The starting design is a 125-residue nanobody (VHH) modelled against a DNA-binding MarR family transcriptional regulator from Deinococcus. All three of its binding loops, the CDRs, meet a largely helical patch of the target. The structures, and every verdict on whether a substitution helps, harms or preserves binding, are computed rather than measured.

Target sequence: MSRVLTQAEARVLRALRDGAELTRHTRVERGPYYLMQGRRLSMPLVKQLEEKRLIAPDQSRGSTTTSYTLTPAGHEALEDLQEG

Starting design: EVQLVESGGGVVQPGGSLRLSCAASGFTVSTRSMYWYRQAAGIERELIAAIFTRGYTHYVDSVKGRFTISRDNSENTMYLQMNSLRAEDTGLYYCARRDGPYSSAGYGYPGLRSWGQGTLVTVSS

This is the structural model for those sequences.
């Protein structure tokens, strides 16, 4: 229960661990969108990872862009997946 | 029979430095996430630093910039370099290895750890 990652979640976390950038882009009068490696990620996927505290926004302060980083818990979750 | 033995604690003045060691046996230090915790009198153990299997590190805000976690596979030992020590850093310092899965109770949750016995650090004038 507490350590289960979906395949989609695991792919995002591994990409972040390996140096990919995940960004949230804020738009006037539309909801934000999320990009990783030039591709759009679904909002529910990113929100789920954030709610589990596996990723967090970085301190970057672009006017419309925020980057995300893999948290310590995210590193641990990936290690659990590798071991089983 | 995992064993962790801390050493290097002592008495130092504010602003001083200490290097703690955590000698490991029964596993290789680079194969598991490892941690330093400290325990001040009357307070539960708190996580202060982590080193993950791929070498990434993490520190709580109160020690960022002052403490450095590292490891040396040839000596099978993890270290904590503590600089600019303050009276608030006084306490019993434990190293720990992660034994169980990620806990939804939050990062730093002490359950499912292998522990050392602790080494005492006293920062006083």
């Amino acid at each position: 229960m507490s350590r289960v990652l979906t395949q989609a979640e695991a792919r995002v976390l591994r990409a972040l661990r390996d140096g990919a950038e995940l960004t949230r882009h804020t738009r006037v009068e539309r909801g934000p969108y999320y990009l990783m490696q030039g591709r759009r990620l679904s909002m529910p996927l990113v929100k789920q990872l954030e709610e589990k505290r596996l990723i967090a926004p970085d301190q970057s302060r672009g006017s419309t862009t925020t980057s995300y980083t893999l948290t310590p818990a995210g590193h641990e979750a990936l290690e659990d997946l590798q071991e089983g | 029979e995992v064993q962790l033995v801390e050493s290097g604690g002592g008495v130092v003045q504010p602003g001083g430095s200490l290097r703690l060691s955590c000698a490991a046996s029964g596993f290789t230090v680079s194969t598991r996430s490892m941690y330093w915790y400290r325990q001040a009198a009357g307070i539960e153990r708190e996580l202060i630093a982590a080193i993950f299997t791929r070498g990434y590190t993490h520190y709580v805000d109160s020690v960022k910039g002052r403490f450095t976690i590292s490891r040396d596979n040839s000596e099978n030992t993890m270290y904590l370099q503590m600089n600019s020590l303050r009276a608030e850093d006084t306490g019993l310092y434990y190293c720990a290895r992660r034994d169980g899965p990620y806990s939804s109770a939050g990062y730093g949750y002490p359950g499912l750890r292998s522990w050392g016995q602790g080494t005492l650090v006293t920062v006083s004038s």

Residues are numbered sequentially along each chain, not by an antibody scheme. The binder's Ser33, Tyr35, Thr53 and Arg98 make polar contacts with an acidic stretch of target helix formed by Glu76, Glu79 and Asp80. Nearby, the binder's Phe52 rests against target Pro72 and His75. Each variant below is compared with its parent, the best design up to that point.

## Position 52

Phe52, in CDR2, lies against the target's Pro72 and His75. Would swapping the parent for the Phe52Tyr variant improve predicted binding?

Result: No, it is a setback, and the parent stays. The variant cannot be placed on the target with confidence, so no contacts explain the loss. The added hydroxyl may be hard to accommodate there.

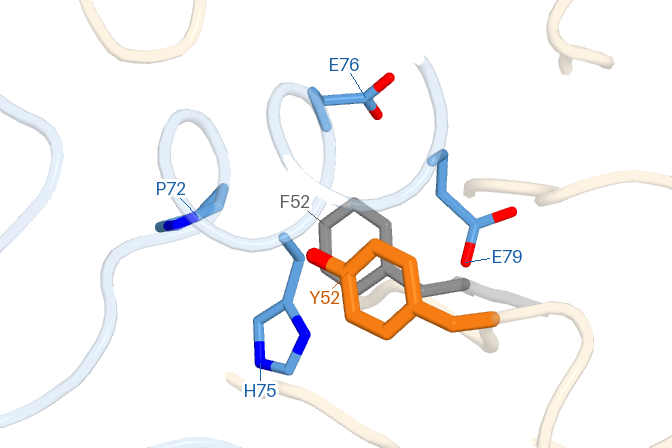
Phe52Tyr, with the old side chain in gray, the new one in orange, and target Pro72, His75, Glu76 and Glu79 in blue. The close-ups each come from a single predicted structure, whose polar contacts are dashed; the text counts only contacts that most of the models share.

## Position 56

Tyr56, in CDR2, hydrogen-bonds to the backbone of target Arg17 and leans on target His75. Does Tyr56Asn improve modelled binding?

Result: Yes, and this variant becomes the parent. Asn56 sits against Arg17 and hydrogen-bonds to His75. The binder shifts, so that its Lys64 gains a salt bridge with target Asp58 while its Tyr107 leaves target Pro72. The shorter polar side chain may let the nanobody settle into a better position.

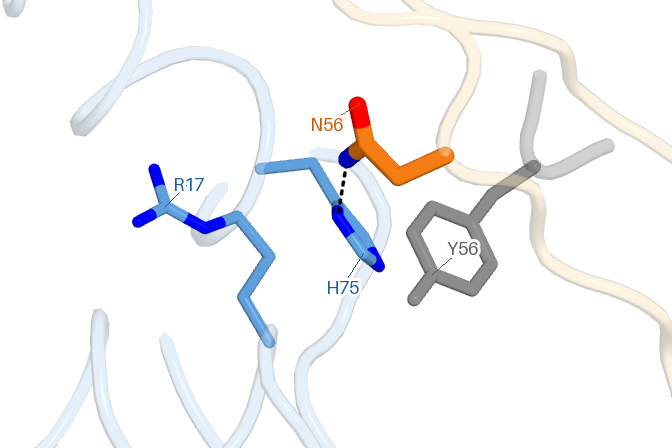
Tyr56Asn beside target Arg17 and His75.

## Position 101

Pro101, in CDR3, only grazes target Asp80. Is Pro101Glu predicted to make the nanobody a weaker binder?

Result: Yes, weaker, so proline stays. Glu101 lies against target Arg3 and forms a salt bridge with it, and the binder's Tyr102 and Tyr107 gain contacts too. These gains do not explain the outcome. Losing proline's rigidity, or adding negative charge near Asp80, may cost more than they return.

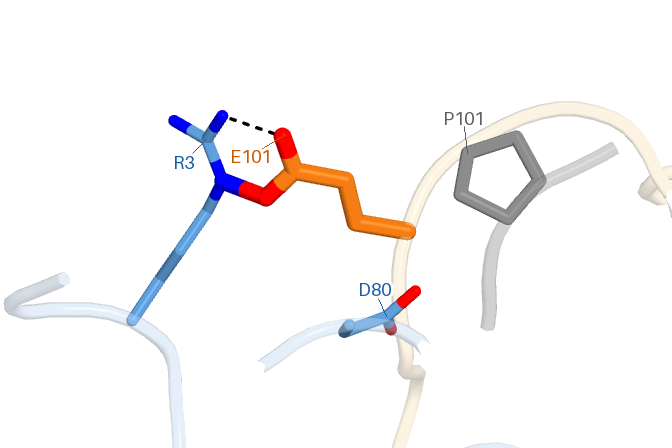
Pro101Glu with target Arg3 and Asp80.

## Positions 35 and 52

Tyr35, in CDR1, hydrogen-bonds to target Glu76, while Phe52 now contacts target Pro72, His75 and Glu79. Does Tyr35Trp + Phe52Asn leave predicted binding intact?

Result: No, it impairs it, and the parent is kept. No reliable pose emerges. Tryptophan lacks tyrosine's hydroxyl and asparagine lacks phenylalanine's broad ring, so either substitution could be responsible.

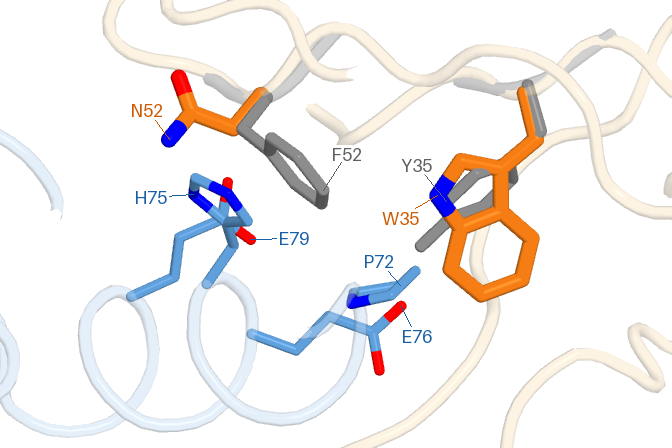
Tyr35Trp + Phe52Asn laid onto the parent's pose, with target Pro72, His75, Glu76 and Glu79.

## Positions 33 and 58

Ser33, in CDR1, hydrogen-bonds to target Glu79, and His58, in CDR2, rests on target Pro72. Would the Ser33Ala + His58Tyr variant be expected to bind better than the parent?

Result: Yes, it is an improvement, and both substitutions are carried forward. Ala33 gives up the hydrogen bond and scarcely reaches Glu79, while Tyr58 keeps the contact with Pro72. Tyrosine rings often stack well on proline, which could account for the gain, but neither substitution is tested alone.

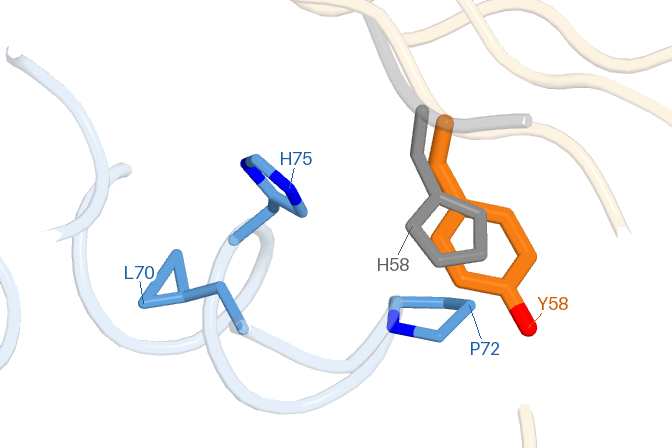
His58Tyr with target Leu70, Pro72 and His75.

## Positions 98 and 108

In CDR3, Arg98 lies along target Glu76, hydrogen-bonds to its backbone and forms salt bridges with target Glu79 and Asp80. Gly108 brushes target Lys52, Arg53 and Ala73. Does Arg98Lys + Gly108Ile improve computed binding?

Result: No, it makes it far worse, and the parent stays. Lys98 still touches Glu76 and pairs with Asp80, but loses the backbone hydrogen bond and the bridge to Glu79. Ile108 finds no lasting contact. Lysine's single amino group probably cannot serve as many partners as arginine's broad guanidinium, although replacing a flexible glycine may also distort the loop.

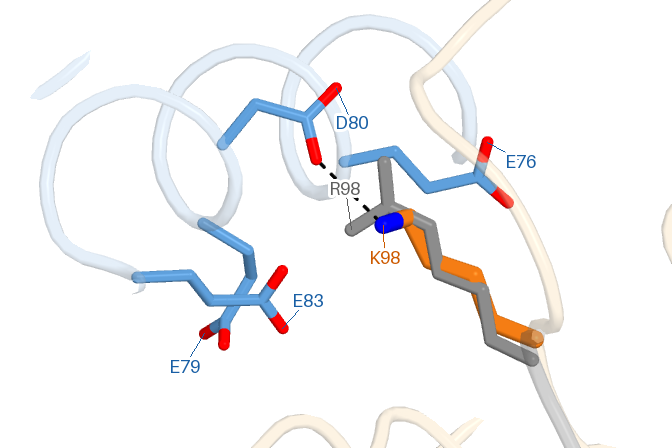
Arg98Lys with target Glu76, Glu79, Asp80 and Glu83.

## Positions 35 and 58

The binder's Tyr35 hydrogen-bonds to target Glu76, and its Tyr58 covers target Pro72. Does Tyr35Arg + Tyr58Lys make for a weaker binder in the prediction?

Result: Yes, far weaker, and both tyrosines stay. The variant has no dependable pose from which to read contacts. Positive charges might seem suited to an acidic helix, but these flexible chains apparently cannot replace one or both rings.

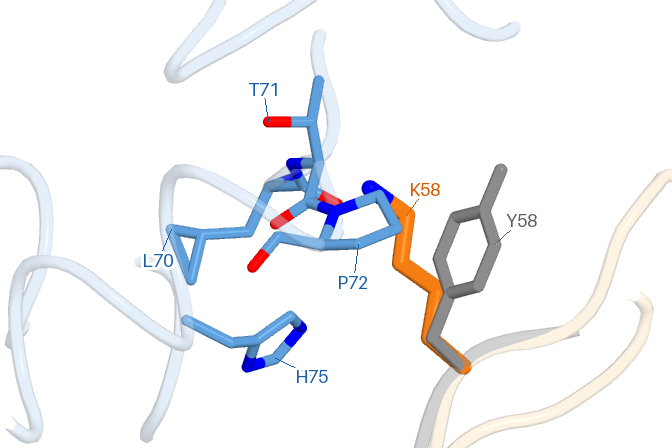
Tyr58Lys laid onto the parent's pose, with target Leu70, Thr71, Pro72 and His75.

## Position 56

Asn56, in CDR2, touches target Arg17 and His75 and hydrogen-bonds to the histidine. Does Asn56Leu leave modelled binding intact?

Result: No, it impairs it severely, so asparagine stays. Leu56 touches the same residues but cannot form the hydrogen bond. Elsewhere, the binder's Arg98 gains a salt bridge with target Glu76, and its Tyr107 loses contact with target Arg3 and Lys52. Since leucine and asparagine are similar in size, the position probably needs a polar group.

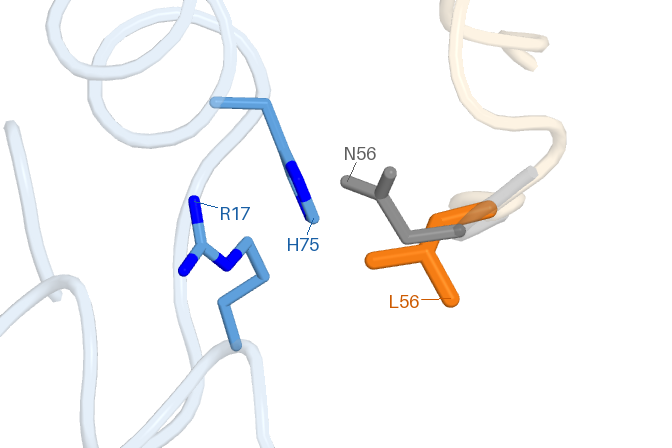
Asn56Leu with target Arg17 and His75.

## Positions 52 and 109

Phe52, in CDR2, sits against target His75 and Glu79, and Tyr109, in CDR3, hydrogen-bonds to target Arg53. Would trading the parent for Phe52Leu + Tyr109Phe improve predicted binding?

Result: No, it is a large setback, and neither substitution is kept. How this variant sits is uncertain. Leucine is hydrophobic but may be a poor stand-in for a flat ring, and the hydroxyl lost at position 109 could also matter.

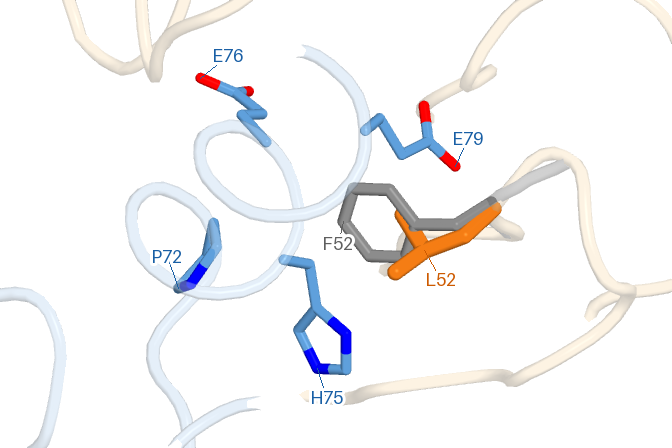
Phe52Leu laid onto the parent's pose, with target Pro72, His75, Glu76 and Glu79.

## Position 52

The parent's Phe52 presses on His75 and Glu79 of the target helix. Is Phe52Asp predicted to improve binding?

Result: No, it makes it far worse, and phenylalanine stays. No trustworthy pose is found. Aspartate removes the ring and would put a negative charge beside Glu79, both plausible penalties.

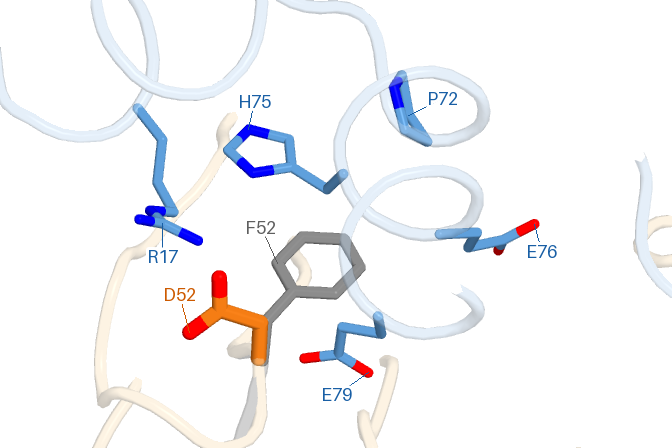
Phe52Asp laid onto the parent's pose, with target Arg17, Pro72, His75, Glu76 and Glu79.

## Positions 56 and 107

Asn56 contacts target Arg17 and hydrogen-bonds to target His75, while Tyr107, in CDR3, lies against target Arg3 and Lys52. Does Asn56Tyr + Tyr107Phe weaken computed binding?

Result: No, it is about unchanged, and the parent is retained. Tyr56 touches Arg17 and His75 and hydrogen-bonds to target Asp18, and Phe107 moves to target Ala73. The new hydrogen bond may explain why tyrosine is tolerated better than leucine. Asparagine beats tyrosine in the earlier direct comparison, so Phe107 or the changed surroundings may be compensating.

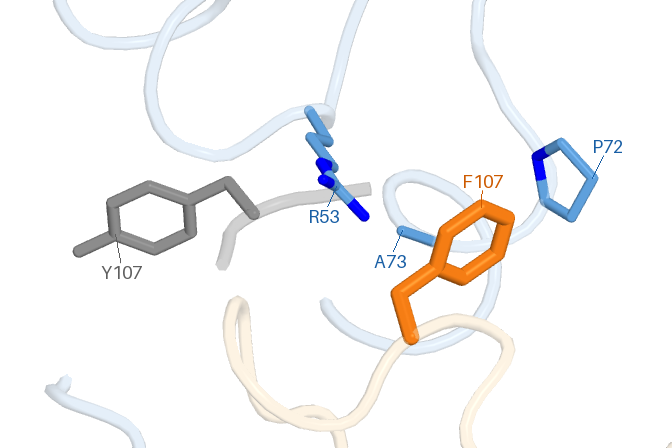
Tyr107Phe, with the parent laid onto the variant's pose, near target Arg53, Pro72 and Ala73.

## Positions 102 and 104

In CDR3, Tyr102 rests on target Arg3 and Glu76, and its backbone hydrogen-bonds to target Asp80. Ser104 has no consistent partner on the target. Does Tyr102Gly + Ser104Gly leave predicted binding intact?

Result: Yes, and it improves it, giving a new parent. The glycines themselves only skim the target, Gly102 at Met1 and Gly104 at Glu76. However, the binder's Pro101 now rests on Asp80, and the backbones of its Ala105 and Gly106 hydrogen-bond to Glu76, which loses a salt bridge with the binder's Arg113. One or both glycines probably let the loop bend so that its backbone meets the helix.

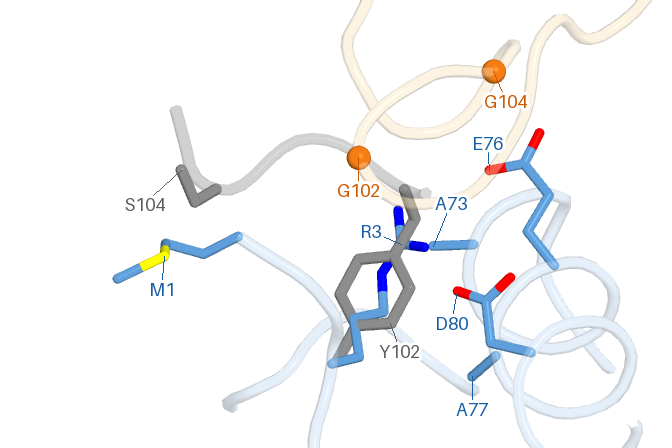
Tyr102Gly + Ser104Gly with target Met1, Arg3, Glu76 and Asp80.

## Positions 58 and 104

Tyr58, in CDR2, sits on target Pro72, and Gly104, in CDR3, lightly touches target Glu76. Would replacing the parent with Tyr58His + Gly104Ser improve modelled binding?

Result: No, it is a setback, and the parent stays. Both restored residues make much the same contacts as those they replace. The binder's Gly102 gains a backbone hydrogen bond to target Asp80, but its Pro101 leaves Asp80 and its Gly106 loses the bond to Glu76. The cause could be a reshaped loop, the smaller ring on Pro72, or both.

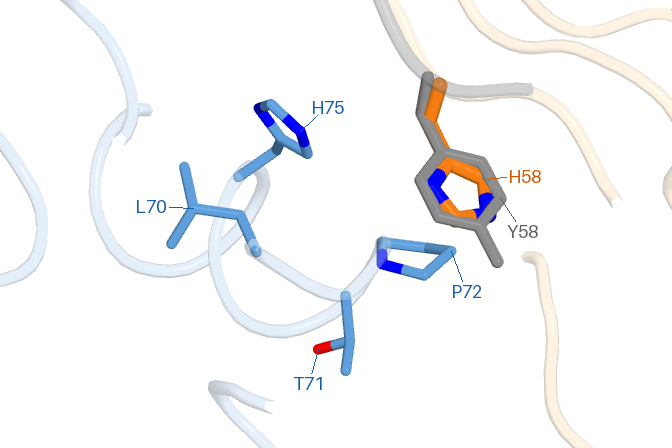
Tyr58His with target Leu70, Thr71, Pro72 and His75.

## Positions 56 and 57

In CDR2, Asn56 touches target Arg17 and hydrogen-bonds to target His75, which the binder's Thr57 only just reaches. Is Asn56Gly + Thr57Leu expected to make a weaker binder?

Result: Yes, weaker, and neither substitution is kept. Gly56 and Leu57 make only glancing contact with His75. The likely cost is the loss of asparagine's packing and hydrogen bond, though the leucine may contribute.

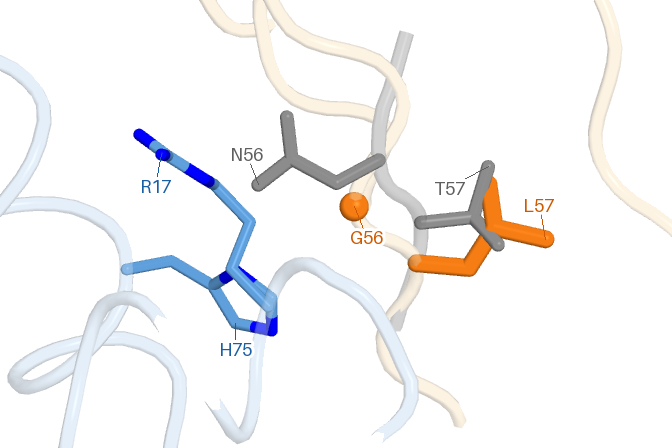
Asn56Gly + Thr57Leu with target Arg17 and His75.

## Position 106

Gly106, in CDR3, hydrogen-bonds through its backbone to target Glu76. Does Gly106Tyr leave computed binding intact?

Result: No, it impairs it, so glycine stays. Tyr106 keeps the backbone bond and adds contacts with target Arg3 and Ala73, so the contacts do not account for the loss. The loop may favor a shape that glycine adopts more easily.

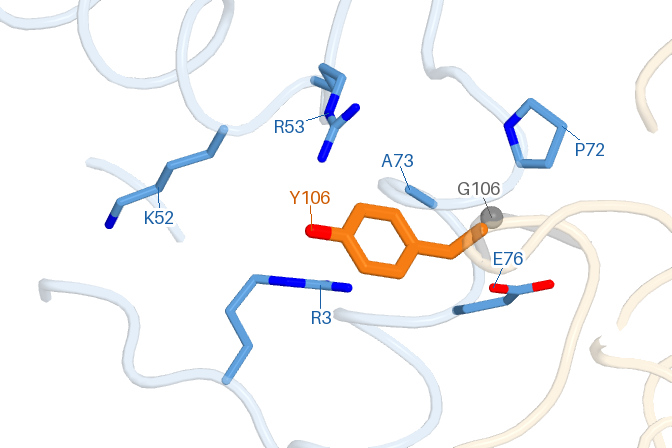
Gly106Tyr with target Arg3, Ala73, Glu76 and nearby residues.

## Positions 58 and 106

The binder's Tyr58 lies on target Pro72, and the backbone of its Gly106 bonds to target Glu76. Does Tyr58His + Gly106Asp improve predicted binding?

Result: No, it makes it worse, and the parent stays. His58 still meets Pro72. Asp106 touches target Ala73, but loses the backbone bond and brings a negative charge close to Glu76. Repulsion is a plausible cause, although its effect cannot be separated from that of His58.

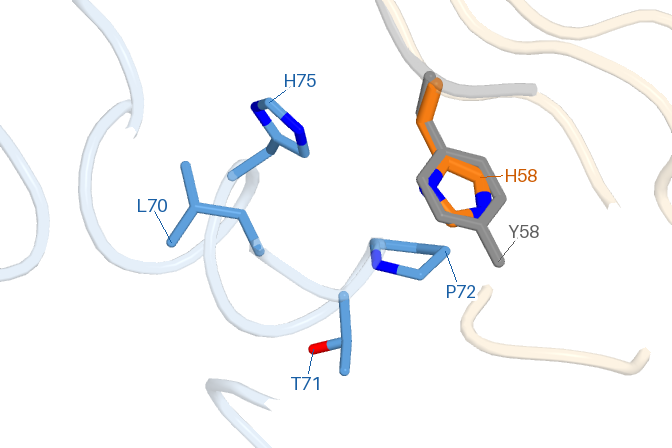
Tyr58His beside target Leu70, Thr71, Pro72 and His75.

## The best design and what the target favors

The best design of the series carries Ser33Ala + Tyr56Asn + His58Tyr + Tyr102Gly + Ser104Gly. It is predicted to bind far better than the start, and its interface is modelled with moderate confidence.

Final design: EVQLVESGGGVVQPGGSLRLSCAASGFTVSTRAMYWYRQAAGIERELIAAIFTRGNTYYVDSVKGRFTISRDNSENTMYLQMNSLRAEDTGLYYCARRDGPGSGAGYGYPGLRSWGQGTLVTVSS

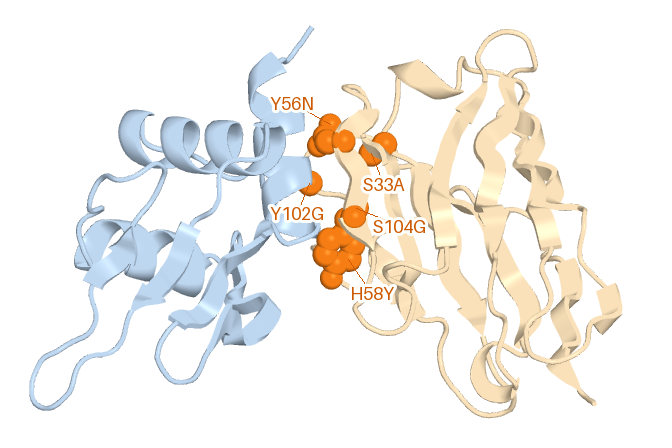
The whole final complex, with the target in pale blue, the binder in pale orange and the side chains that differ from the start as orange spheres.

Around the target's Pro72 and His75, the predictions favor aromatic rings with a polar neighbor. Binder position 52 does best with phenylalanine, and even tyrosine is a step down. Position 56 suits a side chain that can hydrogen-bond, preferably asparagine. Tyrosine at 58 consistently accompanies the better designs, though it is never tested alone.

Along the target's Glu76, Glu79 and Asp80, the favored binder offers hydrogen bonds from Tyr35 and Thr53, a salt bridge from Arg98, and a glycine-rich CDR3 whose backbone reaches Glu76. The support for Tyr35, Arg98 and the glycines at 102 and 104 comes from paired substitutions, and that for Thr53 from contacts alone.

The predictions argue against acidic residues at binder positions 52, 101 and probably 106, against leucine at 56, and against a bulky ring at 106. Extra contacts alone do not ensure better predicted binding: this target appears to favor a CDR3 that can bring its backbone to the helix over one that adds more side chains.